# Redesigning a nanobody against a Bacillus transposase, edit by edit

The target is a transposase from Bacillus, possibly one domain of it.

Target sequence: MKNHTRNSKGQLLQTNKKWSHLKQKQSETVSNWLREAYIEKIKVHNRRVKPREHEDVLEKVMSKIYDREIWIPDYEVEKYYKGKINKWYNKHISLEEKNDKKEQI

Starting nanobody, residues numbered sequentially along the chain: QVQLQESGGGLVQAGGSLRLSCAASAAILSTYIMGWYRQAPGKERAAAAAADPGGHSRAADSVKGRFTISRDNAKNTVYLQMNSLKPEDTAVYYCAAHPPFSPEIDYWGQGTQVTVSS

Predicted starting complex, target first:
Amino acid sequence: MKNHTRNSKGQLLQTNKKWSHLKQKQSETVSNWLREAYIEKIKVHNRRVKPREHEDVLEKVMSKIYDREIWIPDYEVEKYYKGKINKWYNKHISLEEKNDKKEQI
Amino acid sequence: QVQLQESGGGLVQAGGSLRLSCAASAAILSTYIMGWYRQAPGKERAAAAAADPGGHSRAADSVKGRFTISRDNAKNTVYLQMNSLKPEDTAVYYCAAHPPFSPEIDYWGQGTQVTVSS
């Protein structure tokens, strides 16, 4: 059982495949899909994304992952996404602040 | 008792085909991601294929192009079609179910033996 991953309750996790095991082109493709869908939600609502909207982003991207037959657990995709959204949000807000200042003048 | 029940395992010659079945409840099939896992002697249990409730499916790289997961909701059954079998596919095959984005498997079947002879 040395190489099986378990949670704190001893249950086997879905698989031992991790985000870091994706081929570089696959990880870049999925990362871009996540970022684009996330930024789209920010643009529509002009605020931080709510929990239901995170679910919408993840569901949309998982459908694309399934269509391209990329083998990665949905849990690993969610983990990666949650680790990136603050960086993506802060970059977007910085760009919007520049645009708002320029437009108001 | 048993929430998932596999059948269809057996002995098959290399290059042959086999279809595994997993009986599940309609409730499980409507909300869970169904998957097939396998464990060869002395190795870790590993994912082979998965299907979401909407019917999208994936196969692990080691079996892509050879294994296809499918479901028949009218029969409350998930299938694993295994083609071009190789001796290294010899394993106990388990049906499993988890909610979307859960890191944990909620239900395991008891397993069915597949043996591929050279």
């Amino acid at each position: 059982m040395k190489n099986h991953t378990r949670n704190s309750k001893g249950q086997l996790l879905q698989t031992n495949k991790k985000w870091s095991h994706l081929k570089q082109k696959q990880s870049e493709t999925v990362s871009n899909w996540l970022r684009e869908a996330y930024i789209e939600k920010i643009k529509v609502h002009n605020r931080r994304v709510k929990p239901r909207e995170h679910e919408d982003v993840l569901e949309k991207v998982m459908s694309k992952i399934y269509d391209r037959e990329i083998w990665i657990p949905d849990y690993e995709v969610e983990k990666y996404y949650k680790g990136k959204i603050n960086k993506w949000y802060n970059k977007h807000i910085s760009l919007e602040e520049k645009n708002d200042k320029k437009e108001q003048i | 008792q048993v929430q998932l029940q596999e059948s269809g395992g057996g002995l098959v010659q290399a290059g042959g085909s086999l279809r595994l079945s997993c009986a599940a409840s309609a409730a499980i099939l409507s909300t869970y991601i169904m998957g097939w896992y396998r464990q060869a002697p002395g190795k870790e249990r590993a994912a082979a294929a998965a299907a979401d409730p909407g019917g999208h499916s994936r196969a692990a790289d080691s079996v892509k192009g050879r294994f296809t997961i499918s479901r028949d909701n009218a029969k409350n059954t998930v299938y694993l079609q295994m083609n071009s079998l190789k001796p290294e596919d010899t394993a106990v095959y388990y049906c499993a179910a988890h909610p979307p984005f859960s890191p944990e498997i909620d239900y395991w079947g008891q397993g069915t033996q597949v043996t591929v002879s050279s």

All structures and outcomes here are computed, not measured: they are what a structure prediction model leads us to expect, and real binding may differ.

## F101W

The starting design serves as the first template. In its CDR3 loop, F101 packs against L58, M62, D74 and E78 of the target, and its backbone hydrogen-bonds to D74. Tryptophan is also aromatic, but larger. Does the extra size help in this spot?

The variant ranks far lower, so the template stays as it is. The model no longer settles on a confident arrangement for the complex, which leaves no new contacts to read. A likely reason is size: the space that holds a phenylalanine may not hold the bulkier tryptophan.

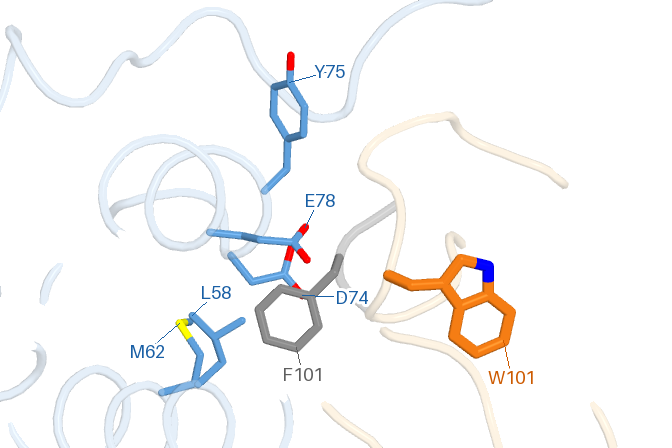
F101W laid onto the earlier design's pose, with the old side chain in gray, the new one in orange and target residues L58, M62, D74, Y75 and E78 in blue. Each close-up shows one of several predicted models, with close polar atoms joined by dashes; the text counts only contacts that most of the models share.

## F101L

The same CDR3 position now goes the other way in size. Leucine would replace the phenylalanine that rests on L58, M62, D74 and E78. It is still greasy, but smaller and without a ring. Is greasiness enough?

By the model, this variant is less likely to bind, and the template is kept. Once more the predicted complex is too uncertain to give contacts. Perhaps leucine, lacking the flat ring, fills the space less well.

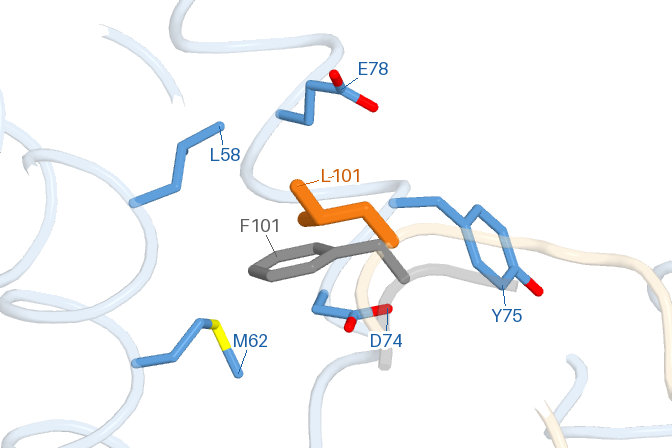
F101L beside target residues L58, M62, D74, Y75 and E78.

## H56F

In CDR2, H56 packs against Y66, an aromatic residue on a target helix. Phenylalanine would put a purely hydrophobic ring there in place of histidine's polar one. Would ring against ring be an improvement?

The edit is expected to hurt, and the template does not change. No dependable pose comes out, so the new ring's surroundings are unknown. One possible reading is that this spot prefers a side chain with some polar character.

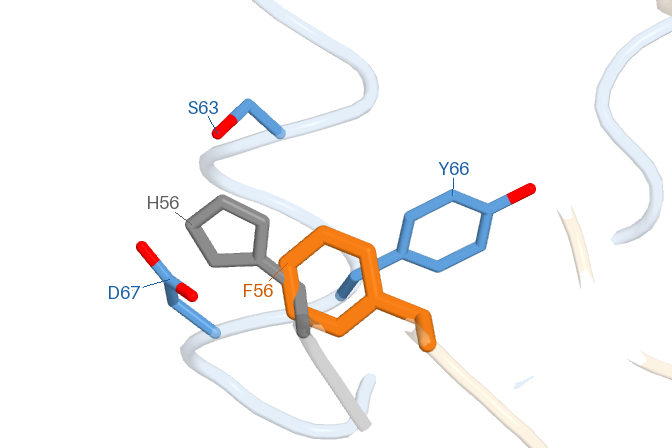
H56F beside target residues S63, Y66 and D67.

## P100V

P100 sits in CDR3 just before F101 and only grazes D74 of the target. Valine is similar in size and also nonpolar, but it lacks proline's ring, which stiffens the backbone. Does a residue with so little contact matter?

It seems to: the variant ranks lower and is not carried forward. The model does not commit to a pose. With so slight a contact at stake, the target side explains little; the loss of proline's stiffness next to F101 may play a part.

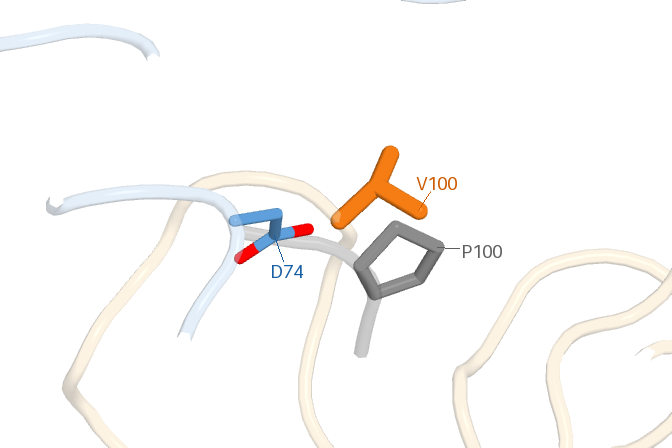
P100V beside target residue D74.

## H56R

Back in CDR2, H56 still packs against Y66. Arginine is longer, flexible and positively charged. What might it do at a position where histidine touches a single tyrosine?

This variant ranks higher and becomes the new template. R56 keeps the packing on Y66, adds packing on S63 and forms a hydrogen bond to S63. Elsewhere, the framework residue E44 no longer packs on the target's H4, a change the model evidently tolerates. The longer polar side chain probably helps by reaching a partner that the histidine did not.

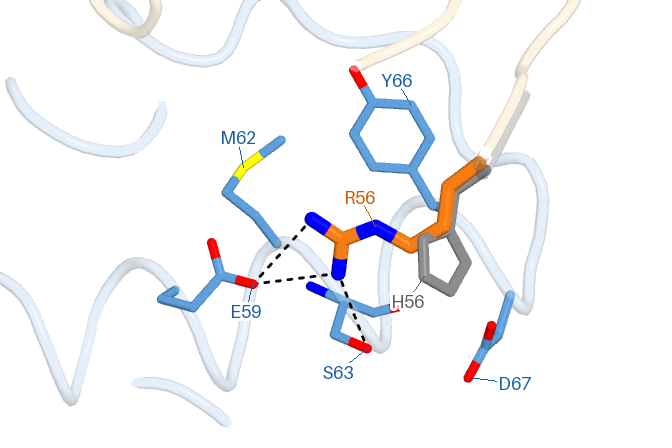
H56R beside target residues E59, M62, S63, Y66 and D67.

## F101H

With R56 in place, position 101 comes up again. F101 still packs on L58, M62, D74 and E78, with its backbone bonded to D74. Histidine keeps an aromatic ring but makes it polar, and two acidic residues, D74 and E78, are close by. Could a polar ring do the job?

The model ranks this one far lower, and the template with F101 remains. The complex has no trustworthy arrangement. A plausible cause is polarity, since a histidine ring is less at home than phenylalanine against greasy residues such as L58 and M62.

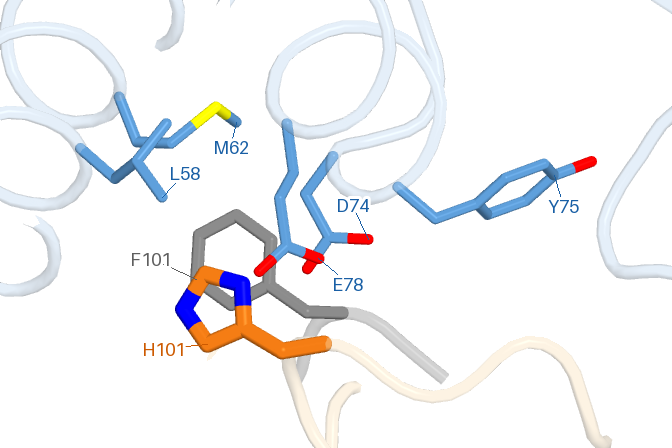
F101H laid onto the earlier design's pose, with target residues L58, M62, D74, Y75 and E78.

## F101V

Valine at 101 is nonpolar, like the phenylalanine it replaces, but much smaller. The contacts at stake are the same: L58, M62, D74 and E78, plus the backbone bond to D74. How much does the bulk count?

A good deal, it appears. The variant is far less likely to bind, by the model, and is dropped. The prediction again fails to settle on a pose. Valine is probably too small to fill the room that phenylalanine occupies.

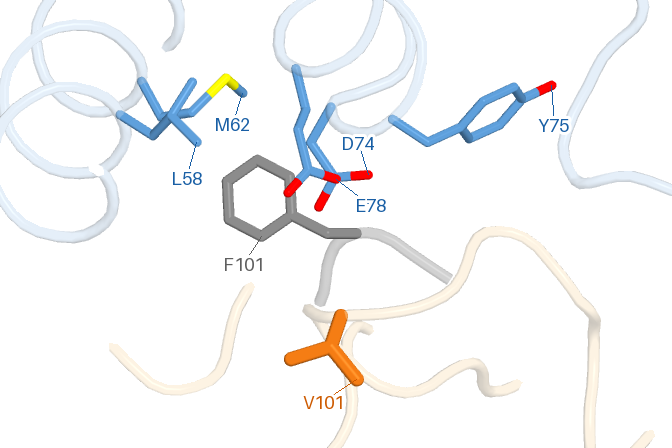
F101V laid onto the earlier design's pose, with target residues L58, M62, D74, Y75 and E78.

## S102G

Next to F101, S102 hydrogen-bonds through its backbone to Q14, in a target loop. Glycine has a backbone too, so that bond is possible in principle. Is the small serine side chain dispensable?

Not according to the model, which ranks the variant far lower; the template keeps S102. No confident pose is available to show whether the bond to Q14 survives. Glycine makes a chain more flexible, so the loop may hold its shape less well.

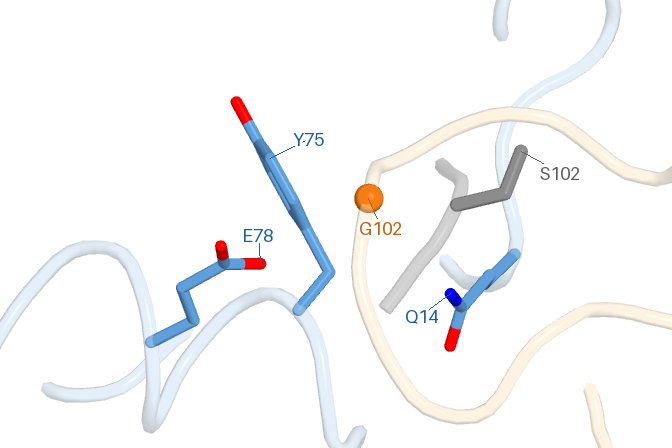
S102G beside target residues Q14, Y75 and E78.

## P100N

P100 returns, still only skimming D74. Asparagine is polar and, unlike proline, leaves the backbone free to flex. Can a polar side chain make more of the nearby aspartate?

The edit is expected to hurt, and P100 stays in the template. N100 touches D74 no more firmly than proline did, while the binder as a whole shifts on the target. The contact at this position does not explain the drop, though a less rigid loop could be involved.

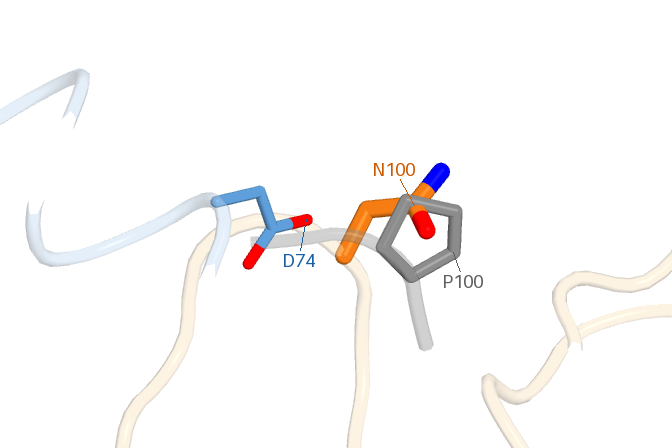
P100N beside target residue D74.

## H98R

H98, near the start of CDR3, packs on Q14 of the target. Arginine would bring length and a positive charge to a region where D74 carries a negative one. Is the contact with Q14 worth trading?

The trade is expected to help: the variant ranks higher and becomes the template, now with both R56 and R98. The new side chain forms a salt bridge with D74 and packs on Y75, in place of the contact with Q14. Opposite charges attract, which is the likely source of the gain.

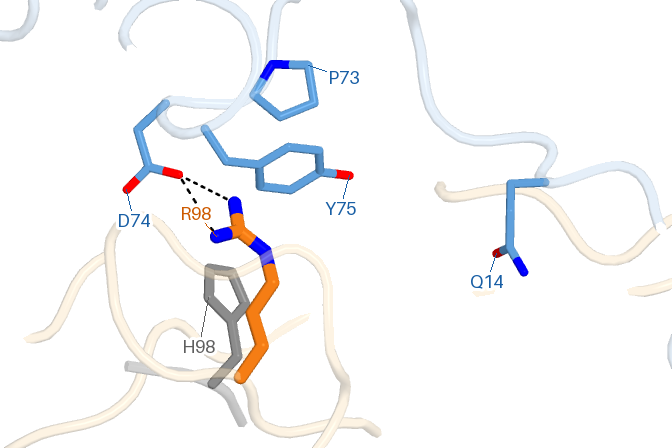
H98R beside target residues Q14, P73, D74 and Y75.

## P100V, with R56 and R98 in place

Valine at 100 ranked lower on the starting design. The template now carries two arginines that were absent then, while P100 itself still barely meets D74. Does the same edit fare the same way?

This time it makes almost no difference. The variant ranks level with the template, which is kept. V100 has the same faint contact with D74 that P100 had. The new background seems to tolerate valine better, but two edits separate the backgrounds, so neither arginine can be given the credit.

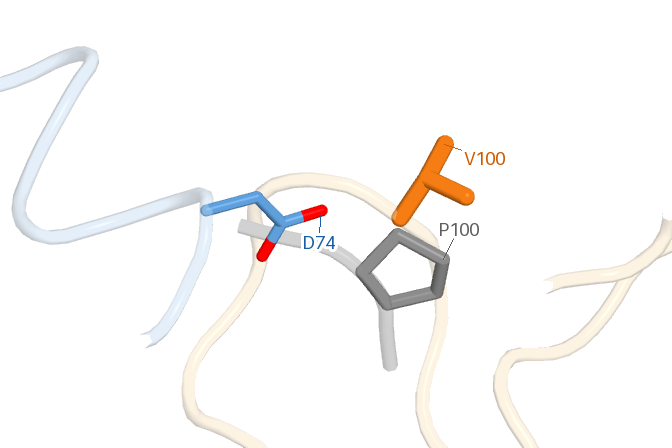
P100V, on the template with R56 and R98, beside target residue D74.

## R56F

R56 packs on S63 and Y66 and hydrogen-bonds to S63. Phenylalanine would give up the charge and the hydrogen bond for an aromatic ring beside Y66. Is packing on the tyrosine what really counts here?

The variant ranks far lower, and R56 stays. F56 does pack on Y66, but contact with S63 is gone, the pose shifts, and the neighboring R58 loses its hydrogen bond to the backbone of I70. Packing on Y66 alone is evidently not enough for the model; the lost polar contact is a likely part of the reason.

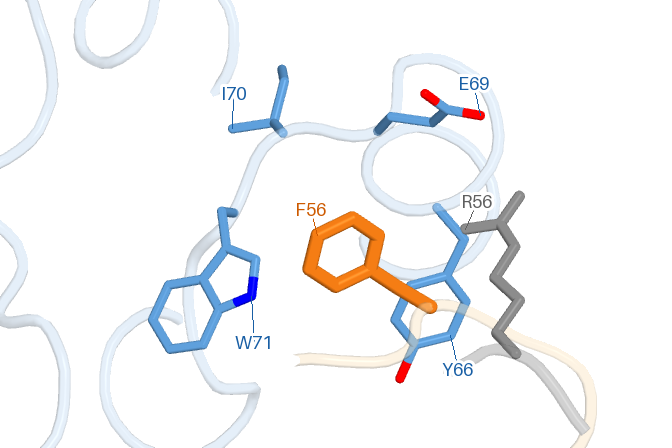
R56F, with the old binder laid onto the new pose, beside target residues Y66, E69, I70 and W71.

## R58M

Also in CDR2, R58 packs on Y66 and W71, and its side chain hydrogen-bonds to the backbone of I70 and I72. Methionine is flexible and greasy, and cannot replace those bonds. Which matters more, the bonds or the fit against the two aromatic residues?

The variant is more likely to bind, by the model, and becomes the template. M58 still packs on Y66 and W71. Meanwhile R56 exchanges its hydrogen bond to S63 for a salt bridge with E59. An uncharged side chain may suit the aromatic surface better, but the change at R56 could contribute as much, and this comparison cannot separate them.

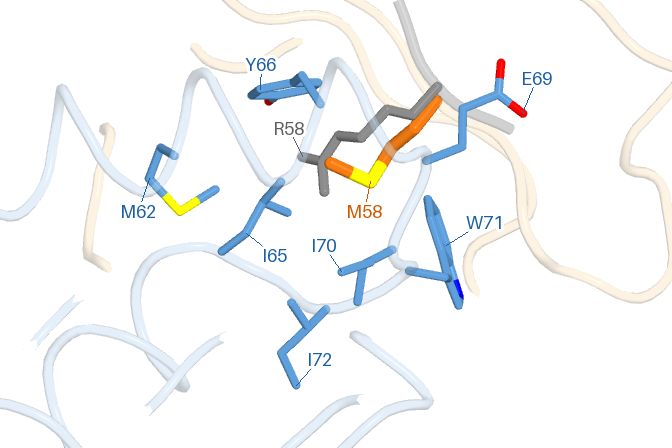
R58M beside target residues M62, I65, Y66, E69, I70, W71 and I72.

## F101I

At 101, phenylalanine still packs on L58, M62, D74 and E78 and bonds through its backbone to D74. Isoleucine is greasy and branched, larger than valine but without a ring. Is it a workable substitute on this improved background?

It ranks lower, so F101 remains in the template. Here the model does give a pose to read: I101 keeps the backbone bond to D74 and the packing on D74 and E78, but loses L58 and M62. The smaller side chain probably cannot cover all four residues at once.

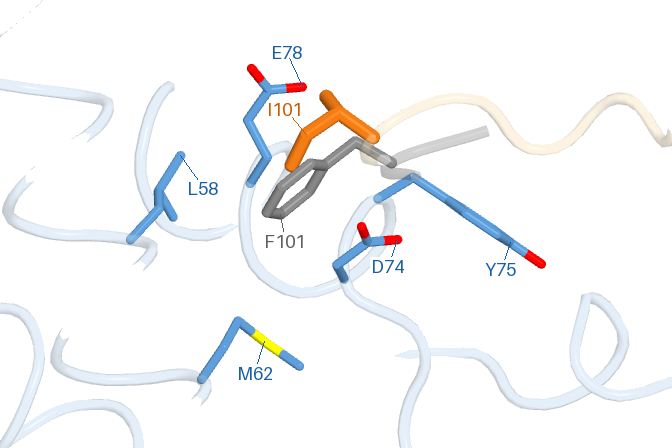
F101I beside target residues L58, M62, D74, Y75 and E78.

## M58Y

M58 packs on Y66 and W71. Tyrosine could stack its own ring there and also offer a hydroxyl group for hydrogen bonding. Does an aromatic, partly polar side chain improve on methionine?

The model ranks the variant far lower, and M58 is kept. Yet the contacts look richer: Y58 packs on Y66, I70 and W71, and hydrogen-bonds to the backbone of I72. They do not explain the result. The bulkier, stiffer ring may come at a cost that a list of contacts does not show.

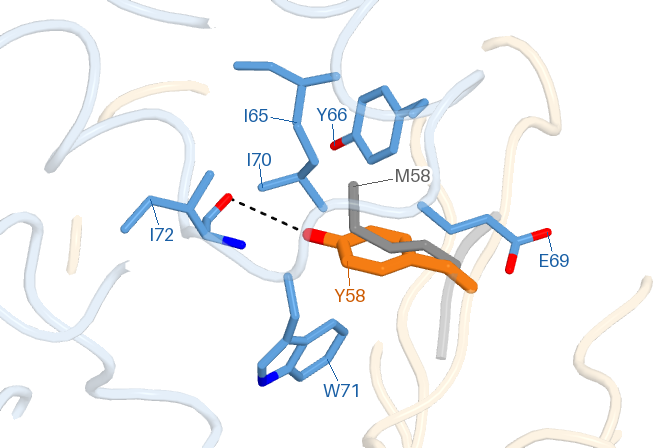
M58Y beside target residues I65, Y66, E69, I70, W71 and I72.

## E104L

Late in CDR3, E104 makes only faint contact with N7 and K9 in a target loop. Leucine would swap a negative charge for a greasy side chain. Is there anything here to gain or lose?

Very little, it turns out: the variant ranks about the same, and the template stands. L104 packs on L12, one greasy residue against another, and gives up the weak contacts with N7 and K9. The exchange looks roughly even.

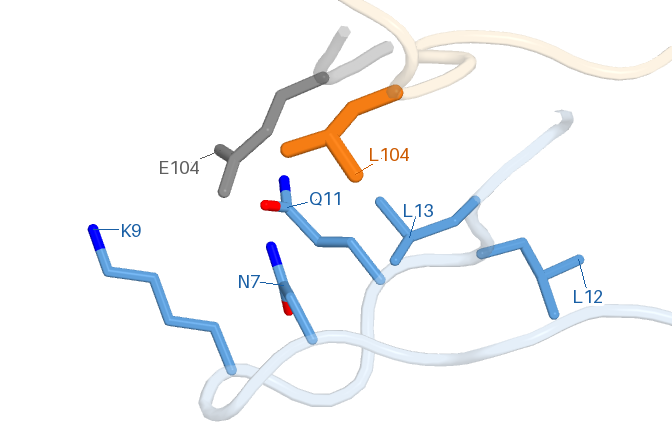
E104L beside target residues N7, K9, Q11, L12 and L13.

## R98L

R98 holds its salt bridge with D74 and packs on Y75. Leucine removes the charge but keeps a fair-sized greasy side chain. How much of this position's value lies in the charge?

The edit is expected to hurt, and R98 is retained. L98 finds no steady contact on the target. Elsewhere R56 regains its hydrogen bond to S63 and M58 adds packing on E69, but these do not make up for the change. Losing the charge that pairs with D74 is the likeliest reason.

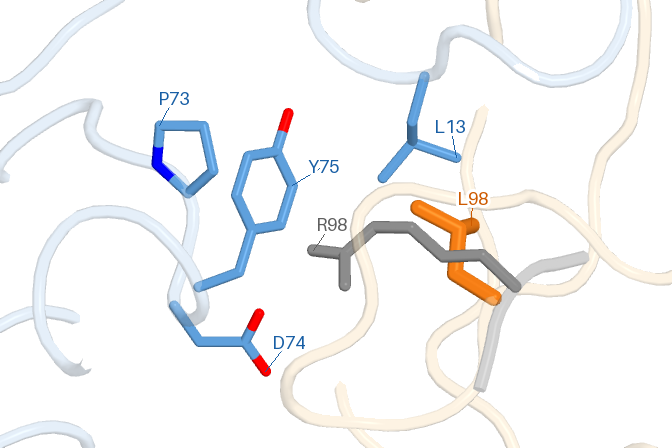
R98L beside target residues L13, P73, D74 and Y75.

## The best design

The template left standing carries H56R, H98R and R58M, and it ranks far higher than the starting design, with a confident predicted interface.

Final design: QVQLQESGGGLVQAGGSLRLSCAASAAILSTYIMGWYRQAPGKERAAAAAADPGGRSMAADSVKGRFTISRDNAKNTVYLQMNSLKPEDTAVYYCAARPPFSPEIDYWGQGTQVTVSS

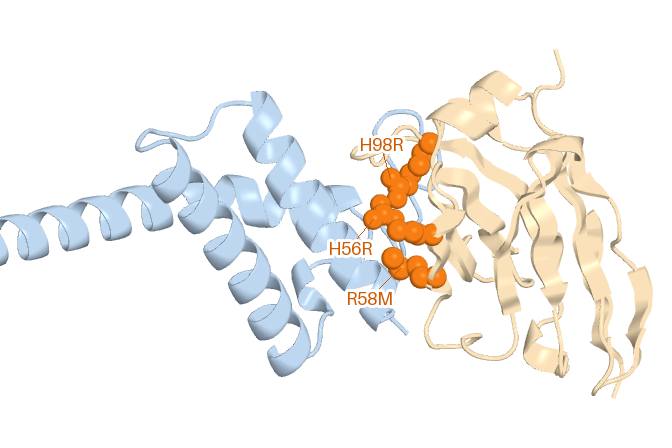
The whole final complex, target in pale blue and binder in pale orange, with the side chains that differ from the start as orange spheres.

## What this target wants from a binder

The predictions favor a phenylalanine at 101, set against L58, M62, D74 and E78. Tryptophan, leucine, isoleucine, valine and histidine all rank lower there, so both the size and the greasy ring seem to matter. Beside it, S102 is best left alone, at least as far as glycine is concerned.

Positions 56 and 98 favor arginine. At 56 it can reach S63 or E59 while resting on Y66, and phenylalanine ranks lower on both backgrounds tried. At 98 it pairs with D74, and both histidine and leucine do less well.

Position 58, facing Y66 and W71, favors methionine over arginine and tyrosine. The reason is less certain, because R56 changed partners when methionine came in, and tyrosine fell far behind despite good contacts.

Positions 100 and 104 are more forgiving. Valine at 100 is neutral only on the later background, and asparagine ranked lower on an earlier one, so proline remains the safer choice. Leucine at 104 changes little.

Around these, A47, A50 and A60 pack on W71, and D52 packs on Y66. None of them was varied, so their importance is untested. The general advice the predictions favor is to fill the F101 site with a ring of that size, match the target's acidic residues with arginine, and avoid judging an edit by its number of contacts alone.